The target is a DHHA1 domain-containing protein from Vibrio vulnificus, and the sequence used here may be one domain of it. Domains of this family often occur in DHH-type phosphoesterases.

Target sequence: MEFCVFESVIAGYTVPTLNCNYMFASDAGNIMAEGVPFSATYQETGGYRKYSLRSVPNGGIDVSEIAAKFGGGGHKHAAGFKIALSELQWLDEPEGASYAL

The binder is a small helical protein of 69 residues.

Starting binder sequence: SPAEIEAALSDPEFRRFLAEAARVDPKLGPLFRRLARKIIEQGGSAREAIDMDKAFKPLIRARLRNRMN

In silico complex, binder last:
Amino acid sequence: MEFCVFESVIAGYTVPTLNCNYMFASDAGNIMAEGVPFSATYQETGGYRKYSLRSVPNGGIDVSEIAAKFGGGGHKHAAGFKIALSELQWLDEPEGASYAL
Amino acid sequence: SPAEIEAALSDPEFRRFLAEAARVDPKLGPLFRRLARKIIEQGGSAREAIDMDKAFKPLIRARLRNRMN
């Protein structure tokens, strides 16, 4: 396995994160979101890293507010945003700096 | 392919993983089985589906540790 769930920092929250195909974002995101404020999946395509955020009603936060900080949006428990890969390239540091948003 | 789904669900390593996940939350077993089926329905193999679910091992291990504390 070349990738695993890891932790990234998004809007000050340390959250479980997974690089996966967009069609798995809901299933993978909901699995990861249990017991934390929210989870993130992403896929890099079309020149962007496209994030999908999920949270659960019990204990999760409004992810539409998180996504809005990065120019995206959605629903309370399912939202998304994207970041151009060119903006992330200069942040490619050891320890995953490009995953701290 | 029903044959690939059955191969994934009967794999001993995968079954151990599902049991560990269910100890964290009984809903996780069905969710991981659904994810595995979805991967196979998209043309993946049983091994690929198991490997995708195993991407969650660090998360499952951390949550088991927290529940035991």

The site on the target is mostly nonpolar. Its helix offers Met23, Phe24, Ala28, Ile31 and Met32, a strand adds Leu18, and nearby stretches supply Phe3, Cys4 and Val5. Two acidic target residues, Asp27 and Glu34, put negative charge among these greasy surfaces. The binder covers the site with its helices 3 and 4. From helix 3, Leu31 and Phe32 rest on Ile31, Leu35 and Ile39 on Phe24, and Gln42 on Met23 and Phe24, while Arg34 and Lys38 form salt bridges with Asp27. From helix 4, Phe56 reaches Val5, Leu18, Ala28, Ile31 and Met32, and Arg63 hydrogen-bonds to the target backbone at Met32 and Glu34.

All structures here are computed models, and whether each change helps, hurts or leaves binding alone is likewise a calculation, not a laboratory measurement. Each step alters the best design so far, called the reference, and a change is kept only if the result is predicted to bind better.

The first step is Phe32→His, on binder helix 3. The variant is a poorer predicted binder, so Phe32 stays. In the reference, Phe32 lies against the target's Ile31; for His32 the model gives no dependable placement. A likely reason is that histidine is smaller and more polar than phenylalanine, and so a weaker partner for a purely nonpolar side chain.

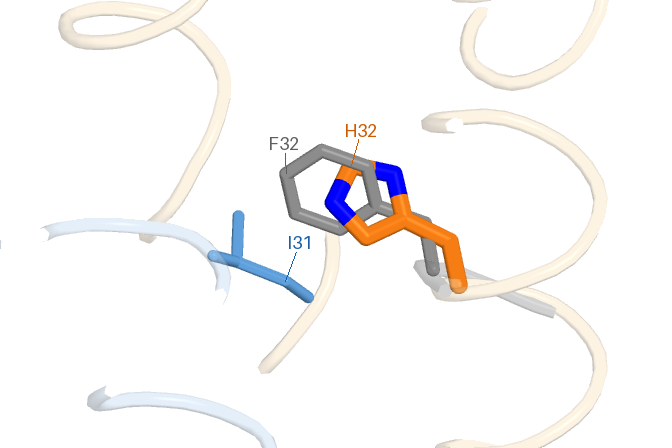
Phe32→His beside the target's Ile31, with the old side chain in gray, the new one in orange and the target in blue. Only one of the repeated predictions is pictured each time, with dashes for its possible hydrogen bonds; the text counts only contacts that most of the models share.

The second step is Lys38→Arg, also on helix 3. This variant scores above the reference and becomes the new one. Lys38 makes a hydrogen bond to the target backbone at Met23, a salt bridge with Asp27 and a nonpolar contact with Phe24. Arg38 keeps the first two but not the third, while the binder's Leu28 now touches Ile31. Keeping the positive charge beside Asp27 fits the result, though the contacts don't show clearly why arginine should do better than lysine.

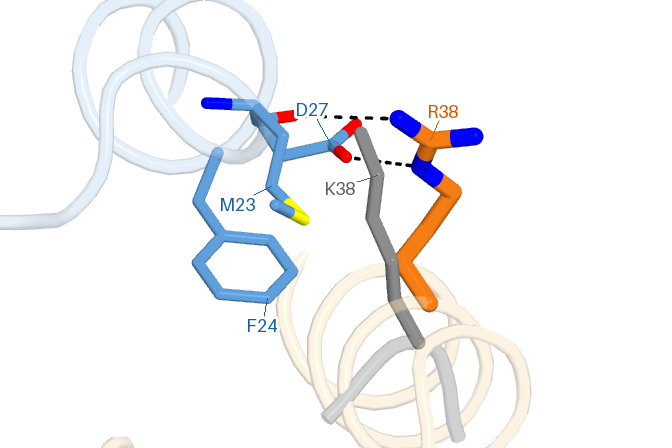
Lys38→Arg near the target's Met23, Phe24 and Asp27.

Next comes Lys27→Ala, near the start of helix 3. The change is predicted to weaken binding, and Lys27 is retained. Lys27 has only a marginal contact with the target's Glu34, and Ala27 has no lasting contact at all. The loss probably reflects the missing positive charge near an acidic residue, which can matter even where the two side chains scarcely meet.

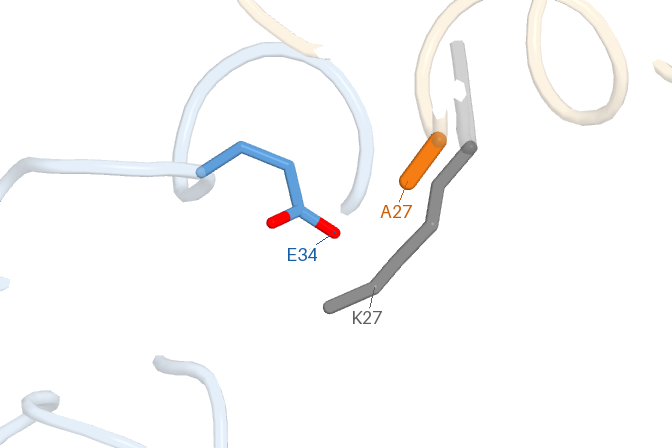
Lys27→Ala near the target's Glu34.

The following step is Asp51→Arg, at the helix 4 side of the interface. It comes out behind in the prediction, and Asp51 remains. Asp51 only grazes the target's Met1, and Arg51 only grazes Glu2. An arginine near a glutamate might look attractive on charge alone, so the contacts don't explain this result.

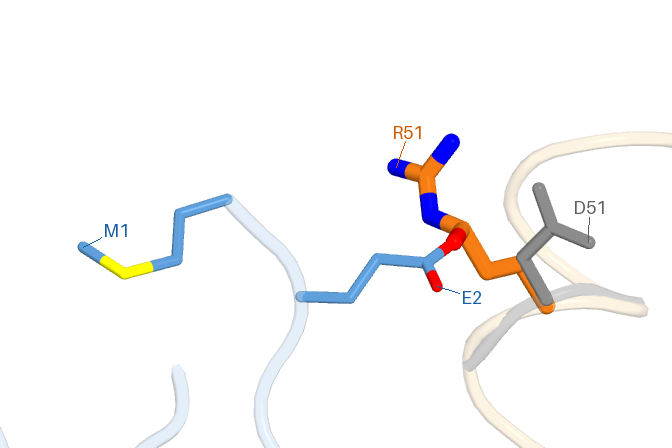
Asp51→Arg near the target's Met1 and Glu2.

Attention moves to the middle of helix 4 with Phe56→Met. The variant scores far below the reference, and the phenylalanine is kept. Phe56 is the binder's broadest nonpolar contact, touching Val5, Leu18, Ala28, Ile31 and Met32 of the target. Met56 cannot be placed with confidence. Methionine is also nonpolar, so greasiness alone seems not to be enough; the aromatic ring may be what this spot needs.

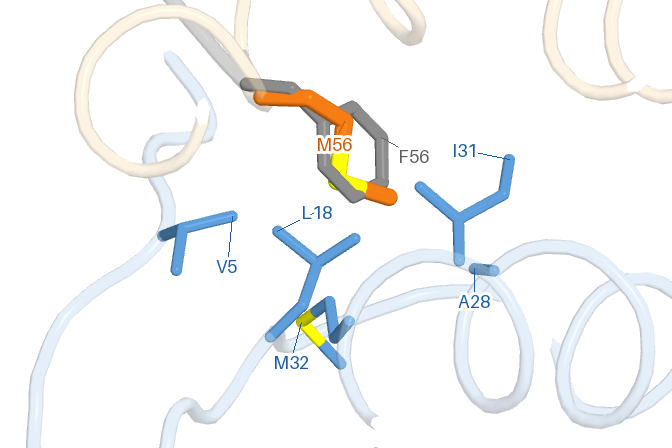
Phe56→Met among the target's Val5, Leu18, Ala28, Ile31 and Met32.

The next step is Arg34→Asn, on helix 3. Binding is predicted to be strongly impaired, and Arg34 stays. In the current reference, Arg34 is only just within reach of the target's Asp27, and Asn34 has no reliable position. Asparagine is shorter and uncharged, so the loss of a positive charge facing Asp27 is a reasonable inference, although so slight a contact doesn't account for so large a drop.

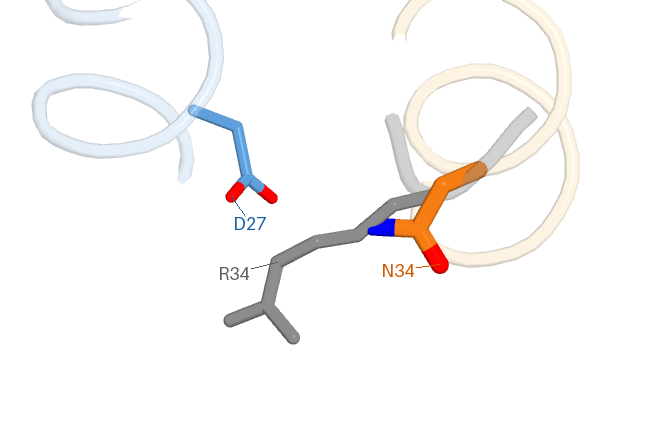
Arg34→Asn near the target's Asp27.

Two changes are now made together: Leu31→Lys on helix 3 and Asp53→Arg on helix 4. The double variant is a much better predicted binder and becomes the reference, carrying both changes along with Arg38. Leu31 touches only the target's Ile31. Lys31 keeps that contact and adds a salt bridge with Glu34 and a hydrogen bond to the backbone of Asn30. Elsewhere, Lys27 now lies against Glu34, and both Leu35 and Ala55 reach Met1. Residue 53 has no lasting target contact before or after. The new charge pairing at Lys31 offers a plausible reason, but the two changes were not tested apart, so the share of each is unknown.

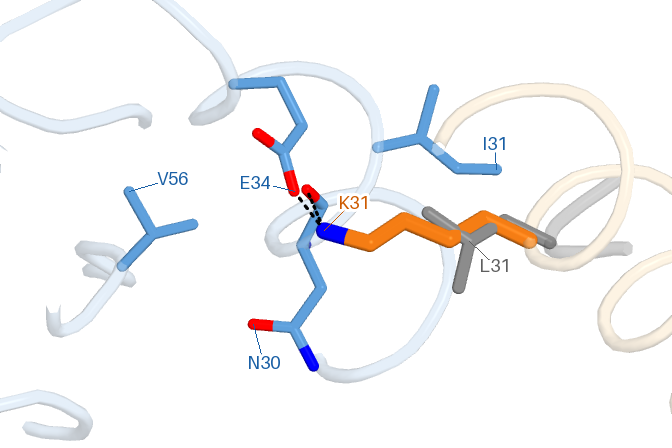
Leu31→Lys near the target's Asn30, Ile31, Glu34 and Val56.

On this new reference, the next step is Leu35→Tyr, on helix 3. It is predicted to weaken binding greatly, and Leu35 is kept. Leu35 sits against the target's Met1, Phe24, Asp27 and Ile31, whereas Tyr35 finds no trustworthy position. Tyrosine is larger and carries a polar hydroxyl, and either property may be a poor match for a place that leucine already fills.

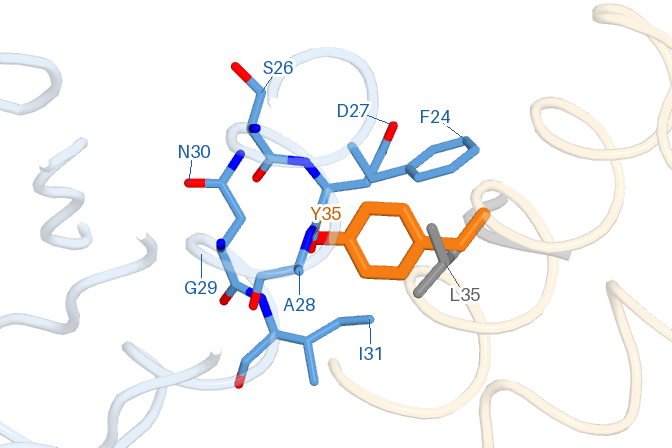
Leu35→Tyr, laid onto the earlier design's position, near the target's Phe24, Asp27, Ala28 and Ile31.

The next step returns to position 56 with Phe56→Tyr. The variant falls far behind in the prediction, and the phenylalanine remains. In the present reference, Phe56 touches Met1, Val5, Leu18, Ala28 and Ile31. Tyr56 still meets Val5, Leu18 and Ile31, adds Met32, and gains a hydrogen bond to the backbone of Ala28, but it loses Met1. Farther away, Lys27 gives up its contacts with Glu34, and Lys31 its hydrogen bond to Asn30. The aromatic ring is still there, so the added hydroxyl is the likely problem in such nonpolar surroundings.

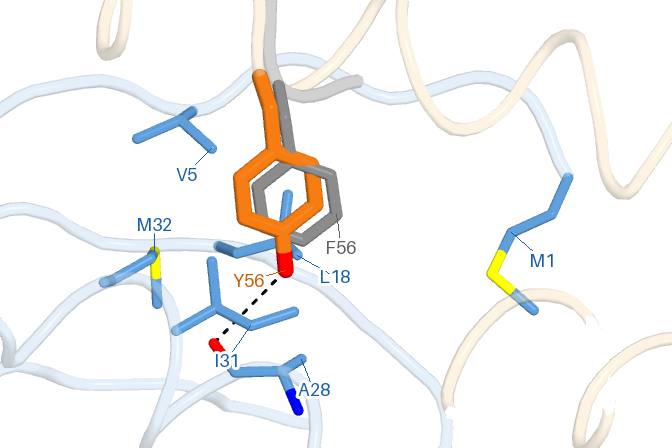
Phe56→Tyr among the target's Met1, Val5, Leu18, Ala28, Ile31 and Met32.

Another pair follows on helix 3: Leu28→Phe and Lys31→Leu. Together they are predicted to impair binding severely, and neither is adopted. Leu28 touches Ile31 and Glu34, while Phe28 touches only Ile31. Leu31 meets Asp27 and Ile31 but lacks the salt bridge and hydrogen bond that Lys31 makes. The whole binder also settles differently on the target: Ile39 and Ala55 gain contacts with Met23 and Phe3, while Lys27 loses Glu34. Less positive charge near Glu34 may contribute, but the pair cannot be divided into separate effects.

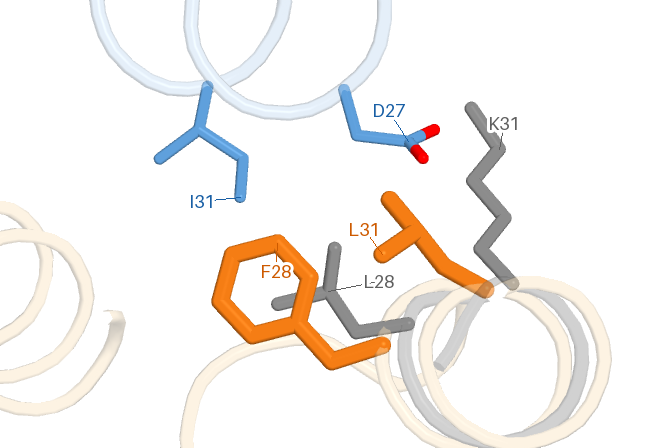
Leu28→Phe and Lys31→Leu near the target's Asp27 and Ile31, with the old binder laid onto the new position.

The next pair is on helix 4: Phe56→Asn and Pro58→Lys. This variant scores far below the reference, which is left unchanged. Phe56 has its broad nonpolar contacts, and Pro58 rests on the target's Cys4; neither replacement can be located reliably. A small polar asparagine is a likely misfit among nonpolar residues, but the effect of Lys58 cannot be judged from this pair.

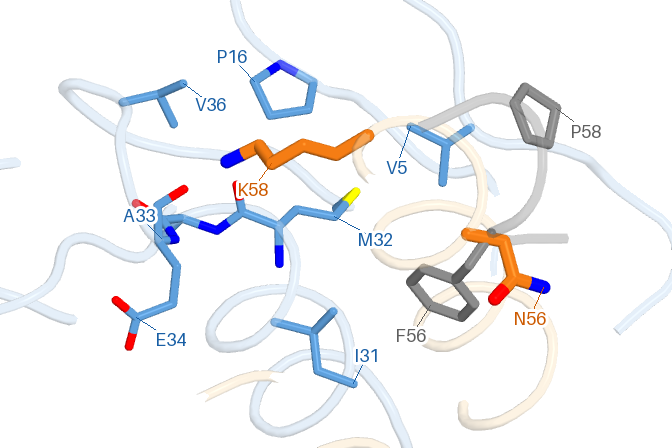
Phe56→Asn and Pro58→Lys, laid onto the earlier design's position, near the target's Val5, Ile31, Met32 and Glu34.

Helix 3 then receives Leu35→Arg and Gln42→Leu together. The result is a far poorer predicted binder, and both original residues stay. Leu35 touches Met1, Phe24, Asp27 and Ile31, and Gln42 lies on Met23 and Phe24. The model places neither new side chain with any certainty. Arginine does bring positive charge near Asp27, but it is also long and polar where leucine makes mainly nonpolar contacts, which may cost more. How much Leu42 contributes remains open.

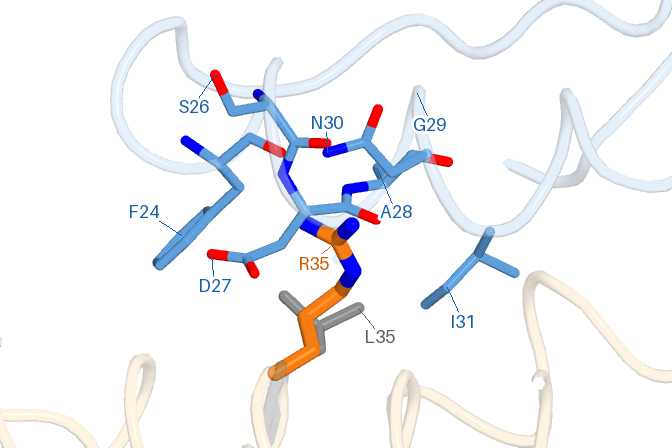
Leu35→Arg, laid onto the earlier design's position, near the target's Phe24, Asp27, Ala28 and Ile31.

The next step combines Leu28→Asp on helix 3 with Phe56→Leu on helix 4. Predicted binding drops sharply, and the reference stands. Leu28 touches Ile31 and Glu34, and Phe56 holds its usual nonpolar contacts; both replacements lack a settled position. An aspartate would set a negative charge close to Glu34, an expected repulsion, but this pair alone cannot say which change does the harm.

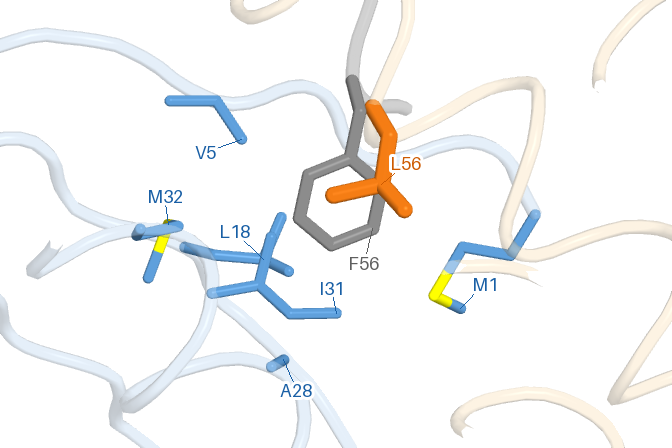
Phe56→Leu, from the pair with Leu28→Asp, among the target's Met1, Val5, Leu18, Ala28, Ile31 and Met32.

Phe56→Leu is now made alone. By itself it is predicted to weaken binding greatly, and Phe56 is retained. Leu56 has no clear place in the model, whereas Phe56 spans Met1, Val5, Leu18, Ala28 and Ile31. Leucine is nonpolar but smaller and without a ring, which probably leaves this area poorly filled. The previous pair's large loss therefore needs no contribution from Asp28, though it doesn't rule one out.

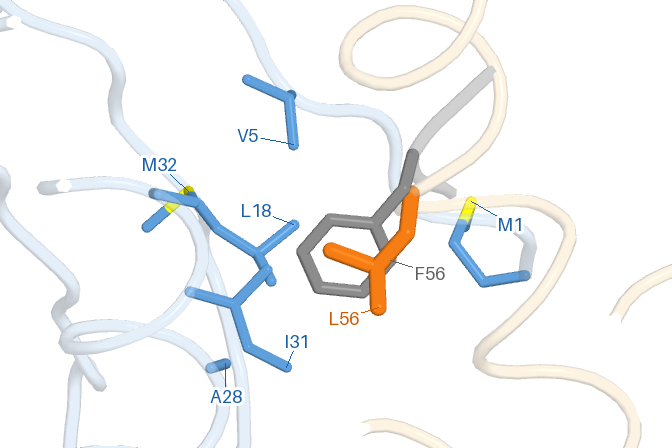
Phe56→Leu, made alone, among the target's Met1, Val5, Leu18, Ala28, Ile31 and Met32.

Phe56→Leu appears again in the next step, this time with Phe32→Met on helix 3. The pair comes out far behind in the prediction, and both phenylalanines stay. Met32 still rests on Ile31, as Phe32 does. Leu56, however, touches only Ile31, and elsewhere Lys31 loses its nonpolar contact with Glu34 and Leu35 its contact with Met1. The shrunken contact at position 56 is a likely cause, in line with the single change; what Met32 does by itself is not shown.

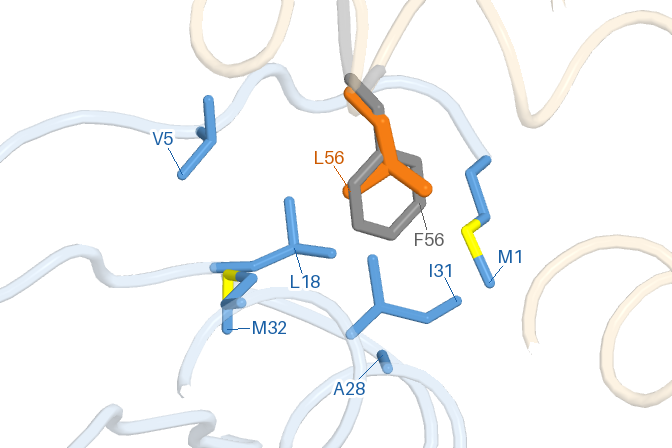
Phe56→Leu, from the pair with Phe32→Met, among the target's Met1, Val5, Leu18, Ala28, Ile31 and Met32.

The next step is Arg63→Gln, toward the end of helix 4. It is a much poorer predicted binder, so Arg63 stays. The arginine side chain hydrogen-bonds to the target backbone at Met32 and Glu34; Gln63 manages only a glancing contact with Glu34, and Phe56 loses Met1. Glutamine is shorter and uncharged, so it probably cannot replace arginine's reach or its attraction to the acidic residue.

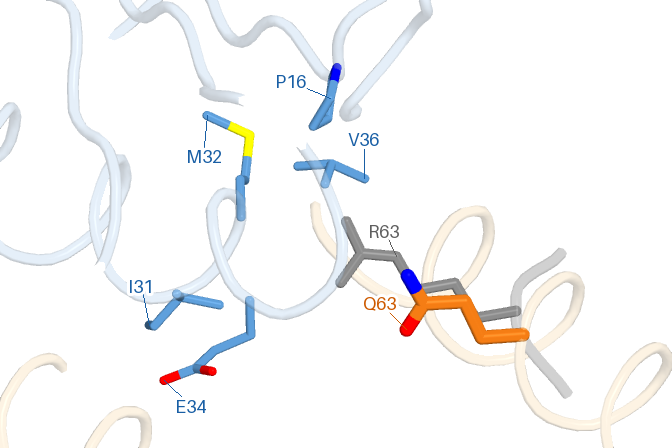
Arg63→Gln near the target's Ile31, Met32 and Glu34.

Next is Asp25→Glu, in the loop before helix 3. Predicted binding is about the same, and the reference keeps Asp25. Either residue puts a negative charge near the target's Glu34, an unfavorable pairing that the change doesn't relieve. That shared charge fits the flat outcome, even though the model also loses the salt bridge from Lys27 to Glu34 and the contact between Phe56 and Met1.

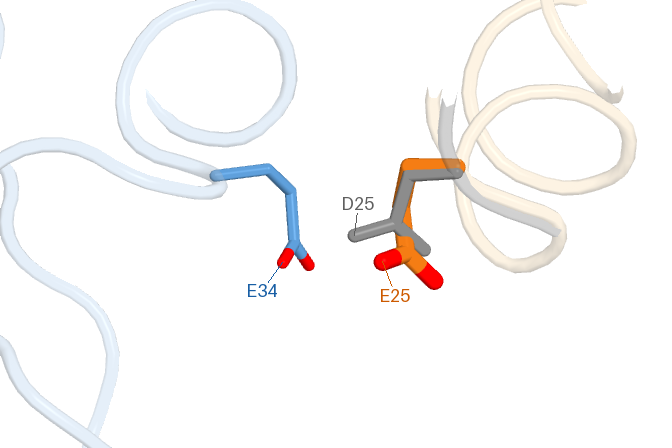
Asp25→Glu near the target's Glu34.

The next step is Phe56→Met, now on the reference that carries Lys31, Arg38 and Arg53. Again it is predicted to impair binding severely, and Phe56 is kept. This time Met56 has a defined position, but it touches only Ala28. Lys27 and Lys31 also lose nonpolar contacts with Glu34, and Lys31 its hydrogen bond to Asn30. Methionine's lack of a ring again seems the simplest explanation.

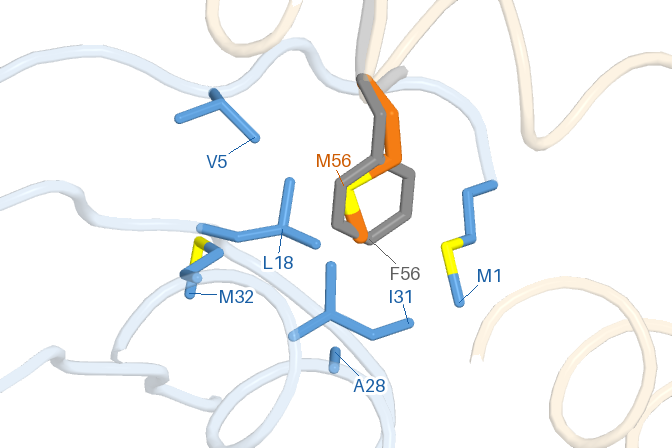
Phe56→Met, on the later reference, among the target's Met1, Val5, Leu18, Ala28, Ile31 and Met32.

The best design overall is therefore the reference with three changes from the start: Leu31→Lys, Lys38→Arg and Asp53→Arg. It is a far better predicted binder than the starting design.

Final binder sequence: SPAEIEAALSDPEFRRFLAEAARVDPKLGPKFRRLARRIIEQGGSAREAIDMRKAFKPLIRARLRNRMN

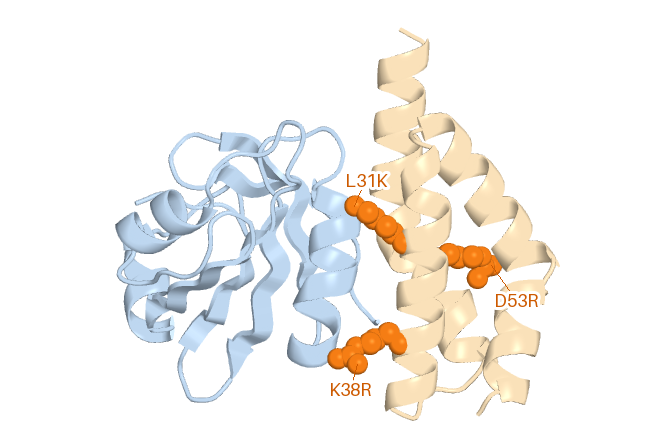
The whole final complex, with the target in pale blue, the binder in pale orange and the side chains that differ from the start as orange spheres.

What this target wants, as far as the predictions show, is a nonpolar core framed by positive charge. The core depends most clearly on Phe56, which faces Met1, Val5, Leu18, Ala28 and Ile31. Leucine, methionine and tyrosine each bring a large predicted loss there on their own, so the predictions favor an aromatic side chain without a polar group. At position 35, leucine is favored over tyrosine; arginine also fared badly, but only alongside another change. At position 32, phenylalanine is favored over histidine, while methionine was never tested alone.

Around this core, the target's acidic residues call for basic partners. Arginine at position 38 is favored over lysine beside Asp27, and Arg34, near the same residue, should not become asparagine. Near Glu34, Lys27 is favored over alanine and Arg63 over glutamine. Lys31 suits the same region, but its benefit was seen only together with Arg53, and its loss only together with Phe28.

The predictions advise against polar groups at position 56 and against giving up positive charge near Asp27 or Glu34. They also caution against adding charge by rule, since Arg51 scores below Asp51 for no visible reason. At position 25, aspartate and glutamate are equivalent, and a side chain without negative charge is untested. Positions 28, 42 and 58 were altered only in pairs, so their own preferences remain open.